Fitting a minibinder to a cyclophilin-like domain

The surface this binder covers is a patch of aromatic side chains, mostly on strands, bordered by loops rich in polar and charged residues. It belongs to a cyclophilin-like domain-containing protein from Sutterellaceae. The binder is a helical minibinder of 85 residues.

Target sequence: MRKKLLPFVLSALLMGETVMAQTIEMIIGEQAFTIELLEHDAARAFADRLPMTLTFENFGSTERIAYLKQSLTIGSAPTSADPKVGDLAYYIPWGNICVFVKDFRHSEDLVPMGKMSFEATKALKESGNQPVTFRPVEKKQ

Starting binder: MTEEERDDKIIREAVKEVEKKLGITITEKQFEKIKKFMVKNKEELLDMDQQEFDKLAEEYAKEFGVTSEALAQILGKALAKFAEQ

Predicted structure:
Amino acid sequence: MRKKLLPFVLSALLMGETVMAQTIEMIIGEQAFTIELLEHDAARAFADRLPMTLTFENFGSTERIAYLKQSLTIGSAPTSADPKVGDLAYYIPWGNICVFVKDFRHSEDLVPMGKMSFEATKALKESGNQPVTFRPVEKKQ
Amino acid sequence: MTEEERDDKIIREAVKEVEKKLGITITEKQFEKIKKFMVKNKEELLDMDQQEFDKLAEEYAKEFGVTSEALAQILGKALAKFAEQ
């Protein structure tokens, strides 16, 4: 009756630090921006796949979108949002990350992921087809 | 190049991209239906998000003879190109 199972269970609880809000970087050319992700299963799934490089494209007049190679695990994440300029989100049916470049009305199947600064949003809006790299912040040691 | 010719070129480029991505073929008859719809409704379509495009595509896909997935992606890609004009 050793406590070794309990330390192993507590080691599984250390995975809980990965469920806390994570700060990531978005890199476009020589510019780097920090993004604070929300705390939920889809944001964790996205962060766990980093680093990754995406190419964004315009969708209508409202969004910049980039497709993921695999769907995110949604879990208990919210699946609707009221988008604001600079919101980072995940659209479930197409499996893409999107950034709103204007405020928009309520949307279903849209997972809120985080919020970008004005400067980050402007850089992404102006990035055209430039590679956009997302990576973990190394201060998380 | 006239506006009509430019719109036609943009929509054809979007269709070709979606044909390649999805491994499908869009006939000229289907293209003309999609183009007519997009040109008529361009202003309204430019003020939609992906969820609204999916609903619209589900509504019209049968009439145009395409899948809702194909239609939603054609609309989105073509409108992104229009928004860049």

All structures and binding outcomes here are computed predictions, and none is a laboratory measurement. Each design makes replacements in the parent, the best binder so far, which is initially the starting sequence.

What does D47->S do? This aspartate in binder helix 2 forms salt bridges with target K102 and R105, and its backbone hydrogen-bonds to R105.

Result: A large predicted loss, with no reliable placement of the binder. Serine cannot form salt bridges, and this particular parent may depend on them.

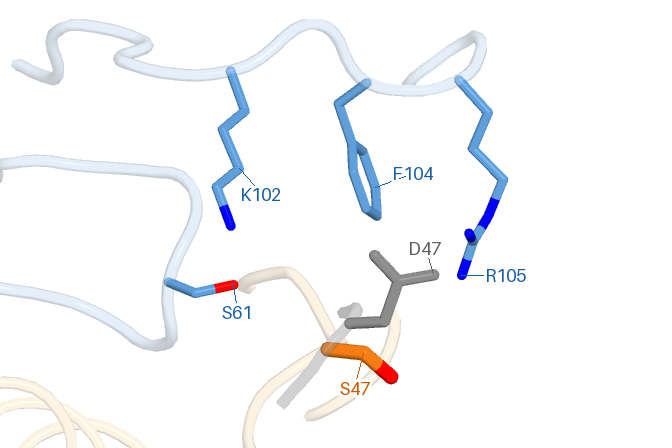
D47->S near target K102 and R105, with the old side chain gray, the new one orange and target residues blue. Dashes in these pictures mark polar contacts in a single prediction; only those that persist from model to model count as bonds in the text.

How does D49->I + F53->L fare? Binder D49, in a loop, lies against target F104, hydrogen-bonds to S107 and sits near the like-charged E63. Binder F53, in helix 3, rests on target F59.

Result: The pair is predicted to be very damaging, and the binding mode becomes uncertain. Losing either the hydrogen bond or the aromatic packing could be responsible.

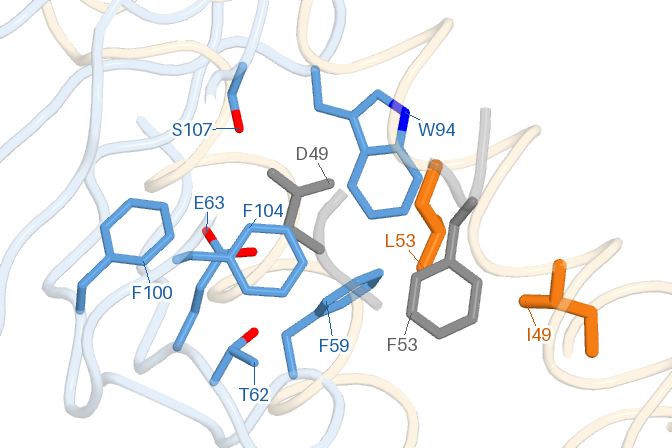
D49->I + F53->L laid onto the parent's pose, near target F59, F104 and S107.

What about Q50->R? This helix 3 glutamine nestles among target F59, E63, I65 and Y91, hydrogen-bonding to N96 and, through its backbone, to E63.

Result: The replacement is predicted to be harmful. No dependable pose emerges, but arginine may be too long for such an enclosed site.

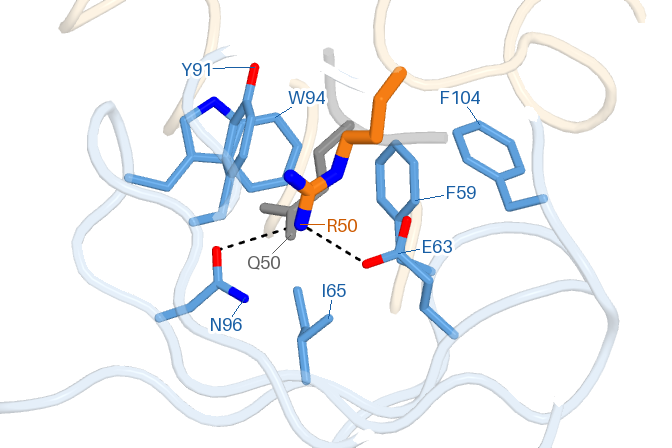
Q50->R among target F59, E63, Y91 and N96.

What follows from A80->S, where an alanine in helix 4 touches target N58?

Result: A predicted loss, leaving the binder's position unclear. A hydroxyl may be costly to bury at this close contact.

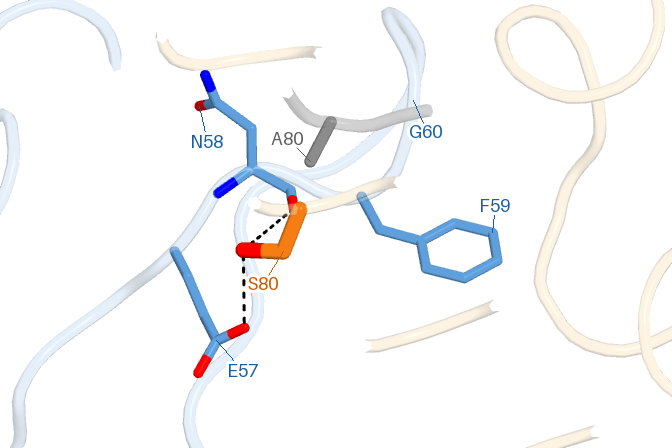
A80->S beside target N58 and F59.

How does A72->M behave? This alanine, also in helix 4, lies against target W94.

Result: Methionine is predicted to be very harmful, and the complex cannot be modelled with confidence. There may be room for only a small side chain beside the tryptophan.

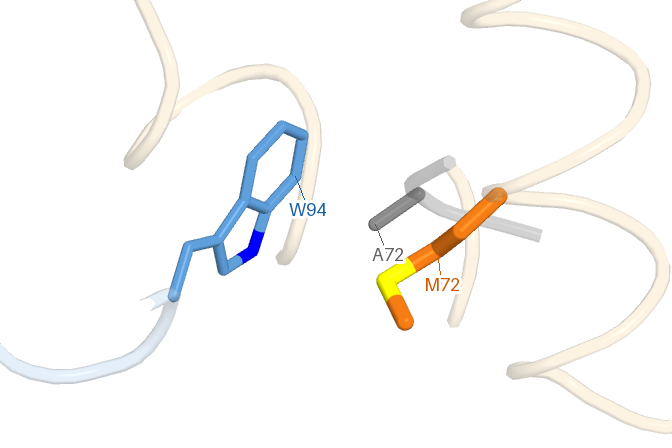
A72->M beside target W94.

Does E84->Q matter? The glutamate, near the end of helix 4, hydrogen-bonds to target N58.

Result: The predicted loss is large, with no trustworthy pose. Glutamine can also form hydrogen bonds, so that contact alone does not explain the outcome.

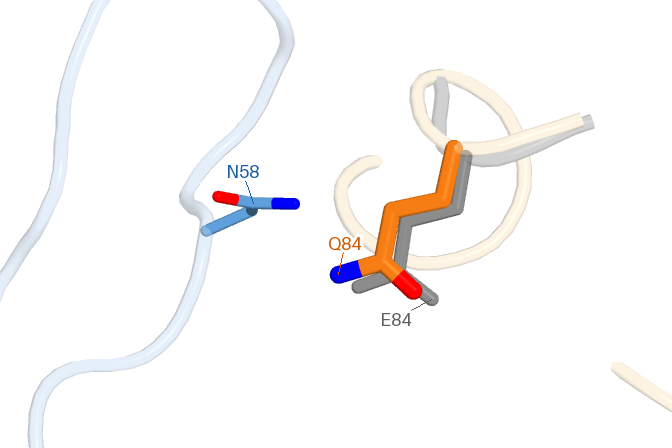
E84->Q laid onto the parent's pose, near target N58.

What does Q50->E change? The glutamine sits between target F59 and Y91 and hydrogen-bonds to E63 and N96.

Result: It is predicted to be strongly damaging, and the binder finds no clear placement. Glutamate keeps the shape but probably brings a partly buried negative charge close to target E63.

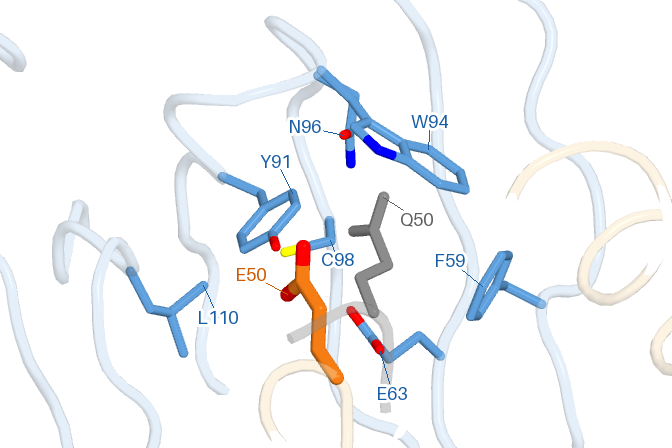
Q50->E laid onto the parent's pose, among target F59, E63, Y91 and N96.

And D47->L, which puts a hydrophobic side chain where aspartate pairs with target K102 and R105?

Result: A large predicted loss, without a reliable pose. As with serine, the starting interface seems unable to spare this charge pairing.

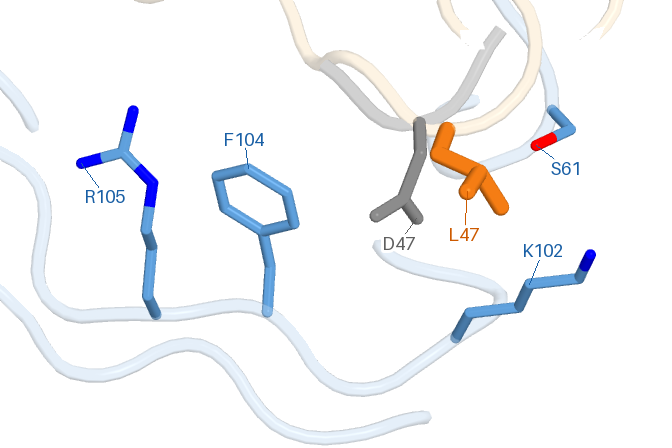
D47->L near target K102, F104 and R105.

What happens with L46->D? This helix 2 leucine hydrogen-bonds to target S61 through its backbone.

Result: A large predicted gain, and this design becomes the parent. The backbone bond stays, while binder K21 gains a hydrogen bond to target Y67 and binder A80 meets target F59. Aspartate probably suits this polar edge, near target K102, better than leucine does.

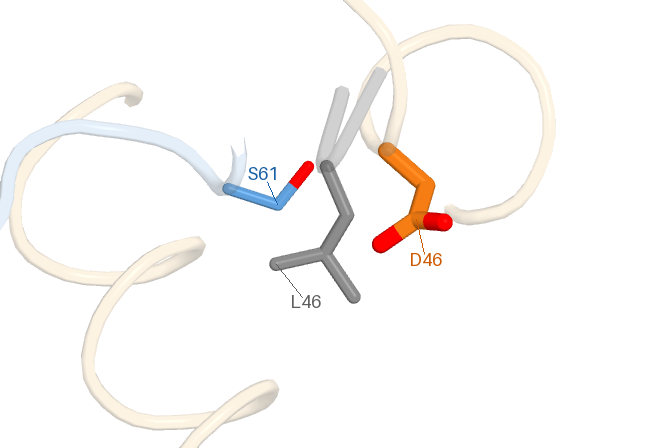
L46->D beside target S61.

How does M38->I + D54->I fare? M38, in helix 2, has no lasting target contact. D54, in helix 3, lies against target Y91 and W94 and hydrogen-bonds to both.

Result: The pair is predicted to be helpful, and both replacements carry forward. I54 keeps the packing without the hydrogen bonds. New bonds link binder Q51 to the target E108 backbone and binder Q73 to target Y67. A hydrophobic side chain plausibly suits the aromatic rings, but neither replacement can be credited alone.

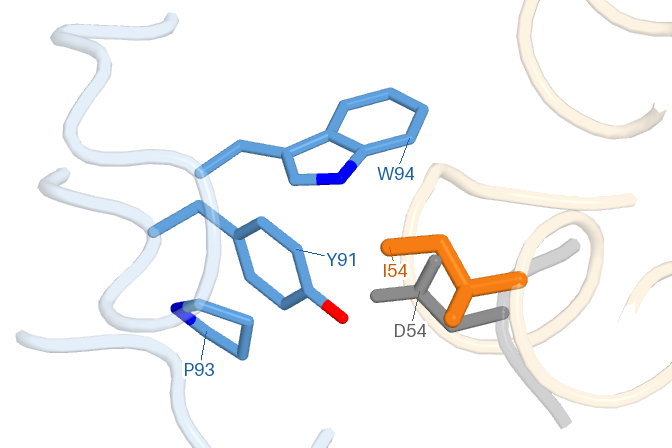
D54->I beside target Y91, P93 and W94.

What about Q51->H? This helix 3 glutamine contacts target Y91 and E108 and hydrogen-bonds to the E108 backbone.

Result: Histidine is predicted to be highly advantageous and joins the parent. It touches the same residues without that hydrogen bond. Its flat, rigid ring may fit against target Y91 better than a flexible glutamine.

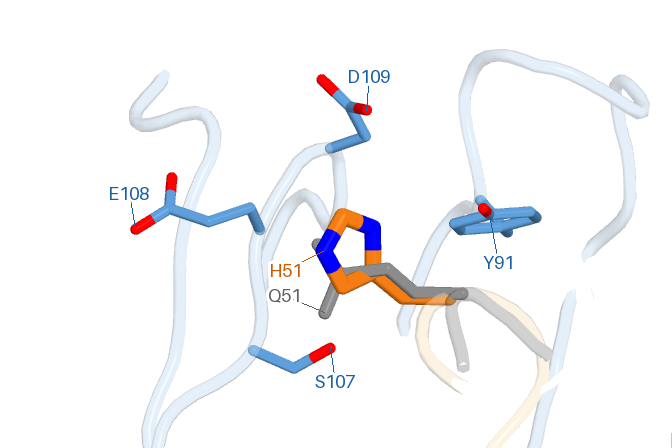
Q51->H near target Y91 and E108.

Does L79->S make a difference? This helix 4 leucine only grazes target G60.

Result: Serine is predicted to be tolerated, with no real change, so the parent stays. It brushes target G60 and S61, and binder A80 now meets G60. The leucine apparently adds little to the interface.

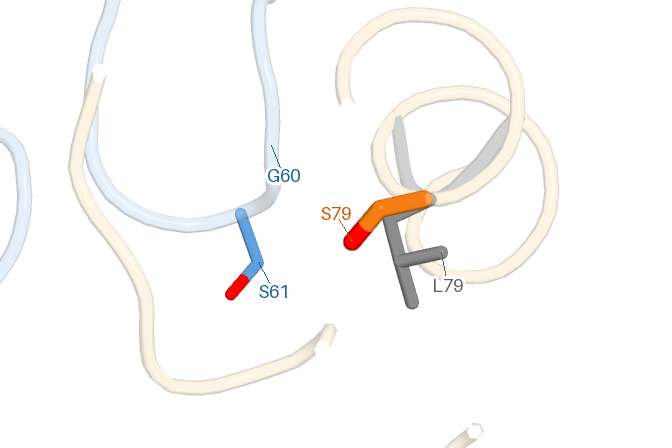
L79->S near target G60 and S61.

What does M48->S do? This loop methionine hydrogen-bonds to target T62 through its backbone.

Result: A large predicted loss. The backbone bond survives and binder A80 gains contact with target G60, so the contacts do not explain it. Methionine may help hold the binder's own loop in shape.

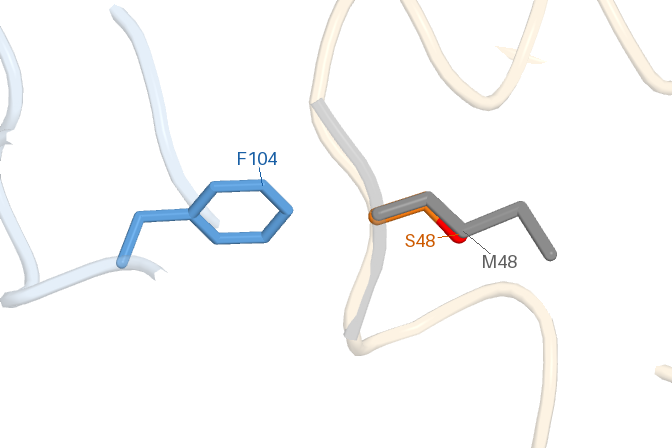
M48->S near target F104.

How does D47->Y behave? In the current parent, the aspartate holds target R105 through a salt bridge and a backbone hydrogen bond.

Result: Tyrosine is predicted to be harmless but no better, and is not kept. It retains the backbone bond, lies against target T62, F104 and R105, and hydrogen-bonds to the D103 backbone. Binder A80 also meets target G60. These additions may offset losing the salt bridge and a hydrogen bond from binder D46 to target S61.

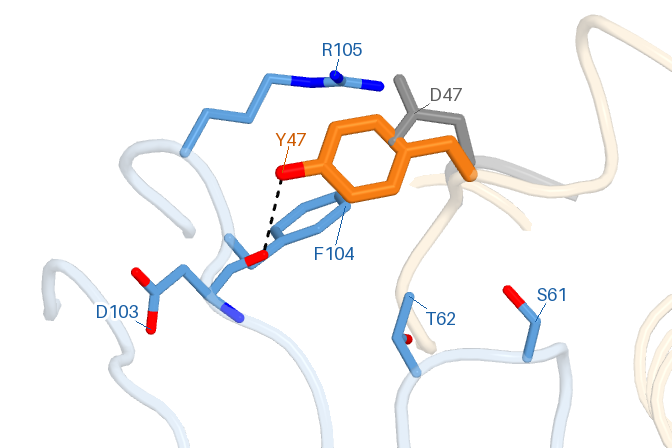
D47->Y among target T62, D103, F104 and R105.

And M48->W, which enlarges the loop residue whose backbone bonds to target T62?

Result: Tryptophan is predicted to be very damaging. That bond persists, and new ones appear, including a salt bridge from binder K21 to target E57. However, binder D46 and D47 lose hydrogen bonds to target S61 and R105, and binder D49 leaves target F100. The bulky ring probably distorts a loop that methionine fits better than either alternative.

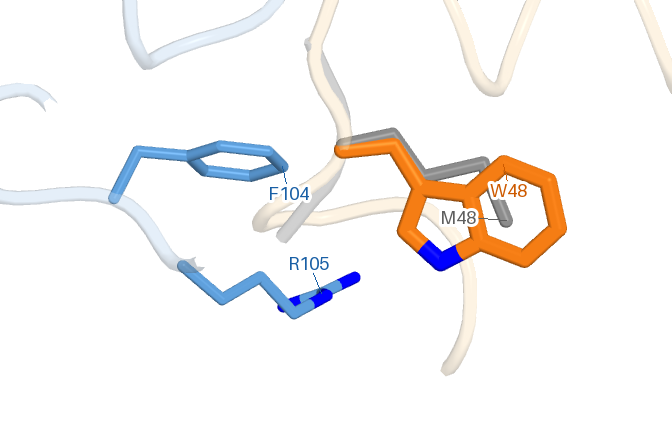
M48->W near target F104 and R105.

What follows from L79->D, placing a charge where leucine skims target G60?

Result: It is predicted to be tolerated, with no net gain, and the parent stands. Aspartate contacts target G60 and hydrogen-bonds to the S61 backbone. Binder K77 and A80 add packing, while binder K21 loses its bond to target Y67. These changes may cancel out.

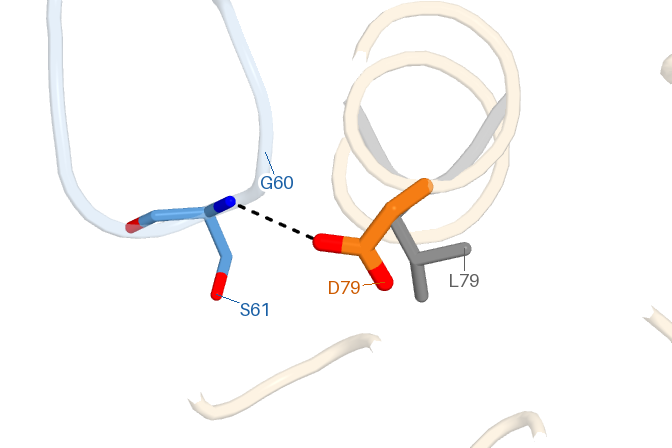
L79->D near target G60 and S61.

How does A80->L + E84->Y fare? In helix 4, the alanine rests on target N58 and F59, and the glutamate hydrogen-bonds to N58.

Result: The predicted loss is large, and the pose is unresolved. Leucine may crowd a tight contact, or tyrosine may be a poor substitute for glutamate; this design cannot separate the two.

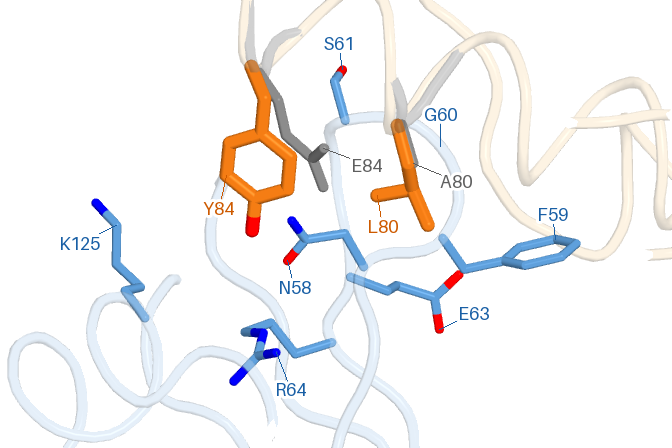
A80->L + E84->Y laid onto the parent's pose, near target N58 and F59.

What does K77->V change? This helix 4 lysine forms a salt bridge with target E57.

Result: Valine is predicted to be harmless, without an advantage, and is not carried forward. It settles against target F59, as does binder Q73. Binder K21 now pairs with target E57, which may compensate for the lost bridge, although the like-charged binder E17 also comes close to E57.

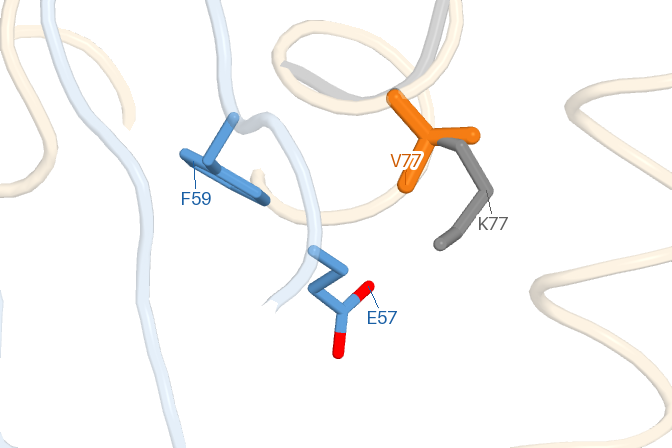
K77->V near target E57 and F59.

What about D47->Q, which removes the charge that pairs with target R105?

Result: Glutamine is predicted to be tolerated, about level with the parent, which stays. Only the backbone bond to R105 remains. This parent may need the charge less than the starting binder does, perhaps because binder D46 now pairs with target K102. Serine and leucine are untested in this parent, so that remains an inference.

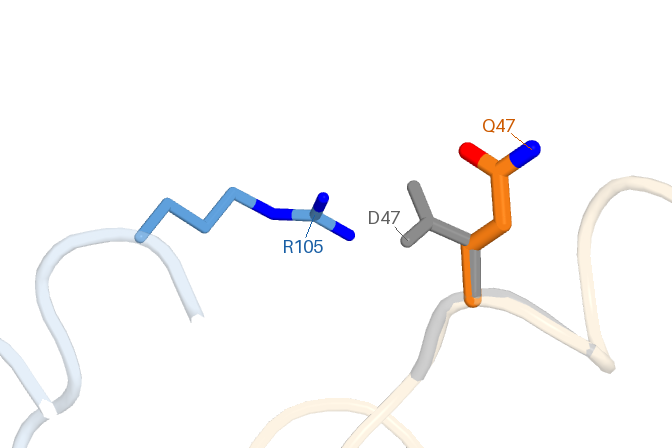
D47->Q beside target R105.

The best design overall carries M38->I + L46->D + Q51->H + D54->I. It shows a large predicted gain over the start, and its interface is modelled with confidence.

Final binder: MTEEERDDKIIREAVKEVEKKLGITITEKQFEKIKKFIVKNKEELDDMDQHEFIKLAEEYAKEFGVTSEALAQILGKALAKFAEQ

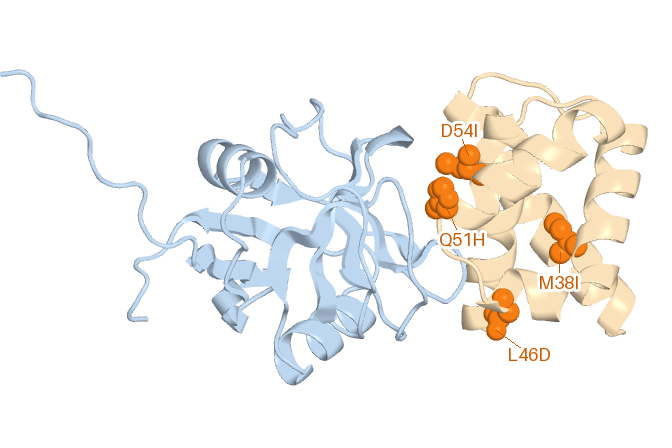
The final complex, with the target pale blue, the binder pale orange and side chains that differ from the start as orange spheres.

The predictions favor a binder whose helix 3 covers target F59, Y91 and W94. That means a neutral glutamine at binder position 50, hydrogen-bonded to target E63 and N96, and histidine at 51. Phenylalanine at 53 and isoleucine at 54 complete the packing, though the evidence for each comes from paired replacements. Along the target's polar loops, the predictions favor aspartate at binder position 46, reaching target S61 and K102, and methionine at 48, with backbone hydrogen bonds securing this stretch.

In helix 4, they favor small alanines at 72 and 80 and glutamate at 84. Binder positions 47, 77 and 79 accept the alternatives tried in the best design, although 47 is sensitive in the starting binder. The changes to avoid, by these predictions, are a charge at 50, a much smaller or larger residue at 48, extra bulk at 72, a hydroxyl at 80 and a neutral amide at 84.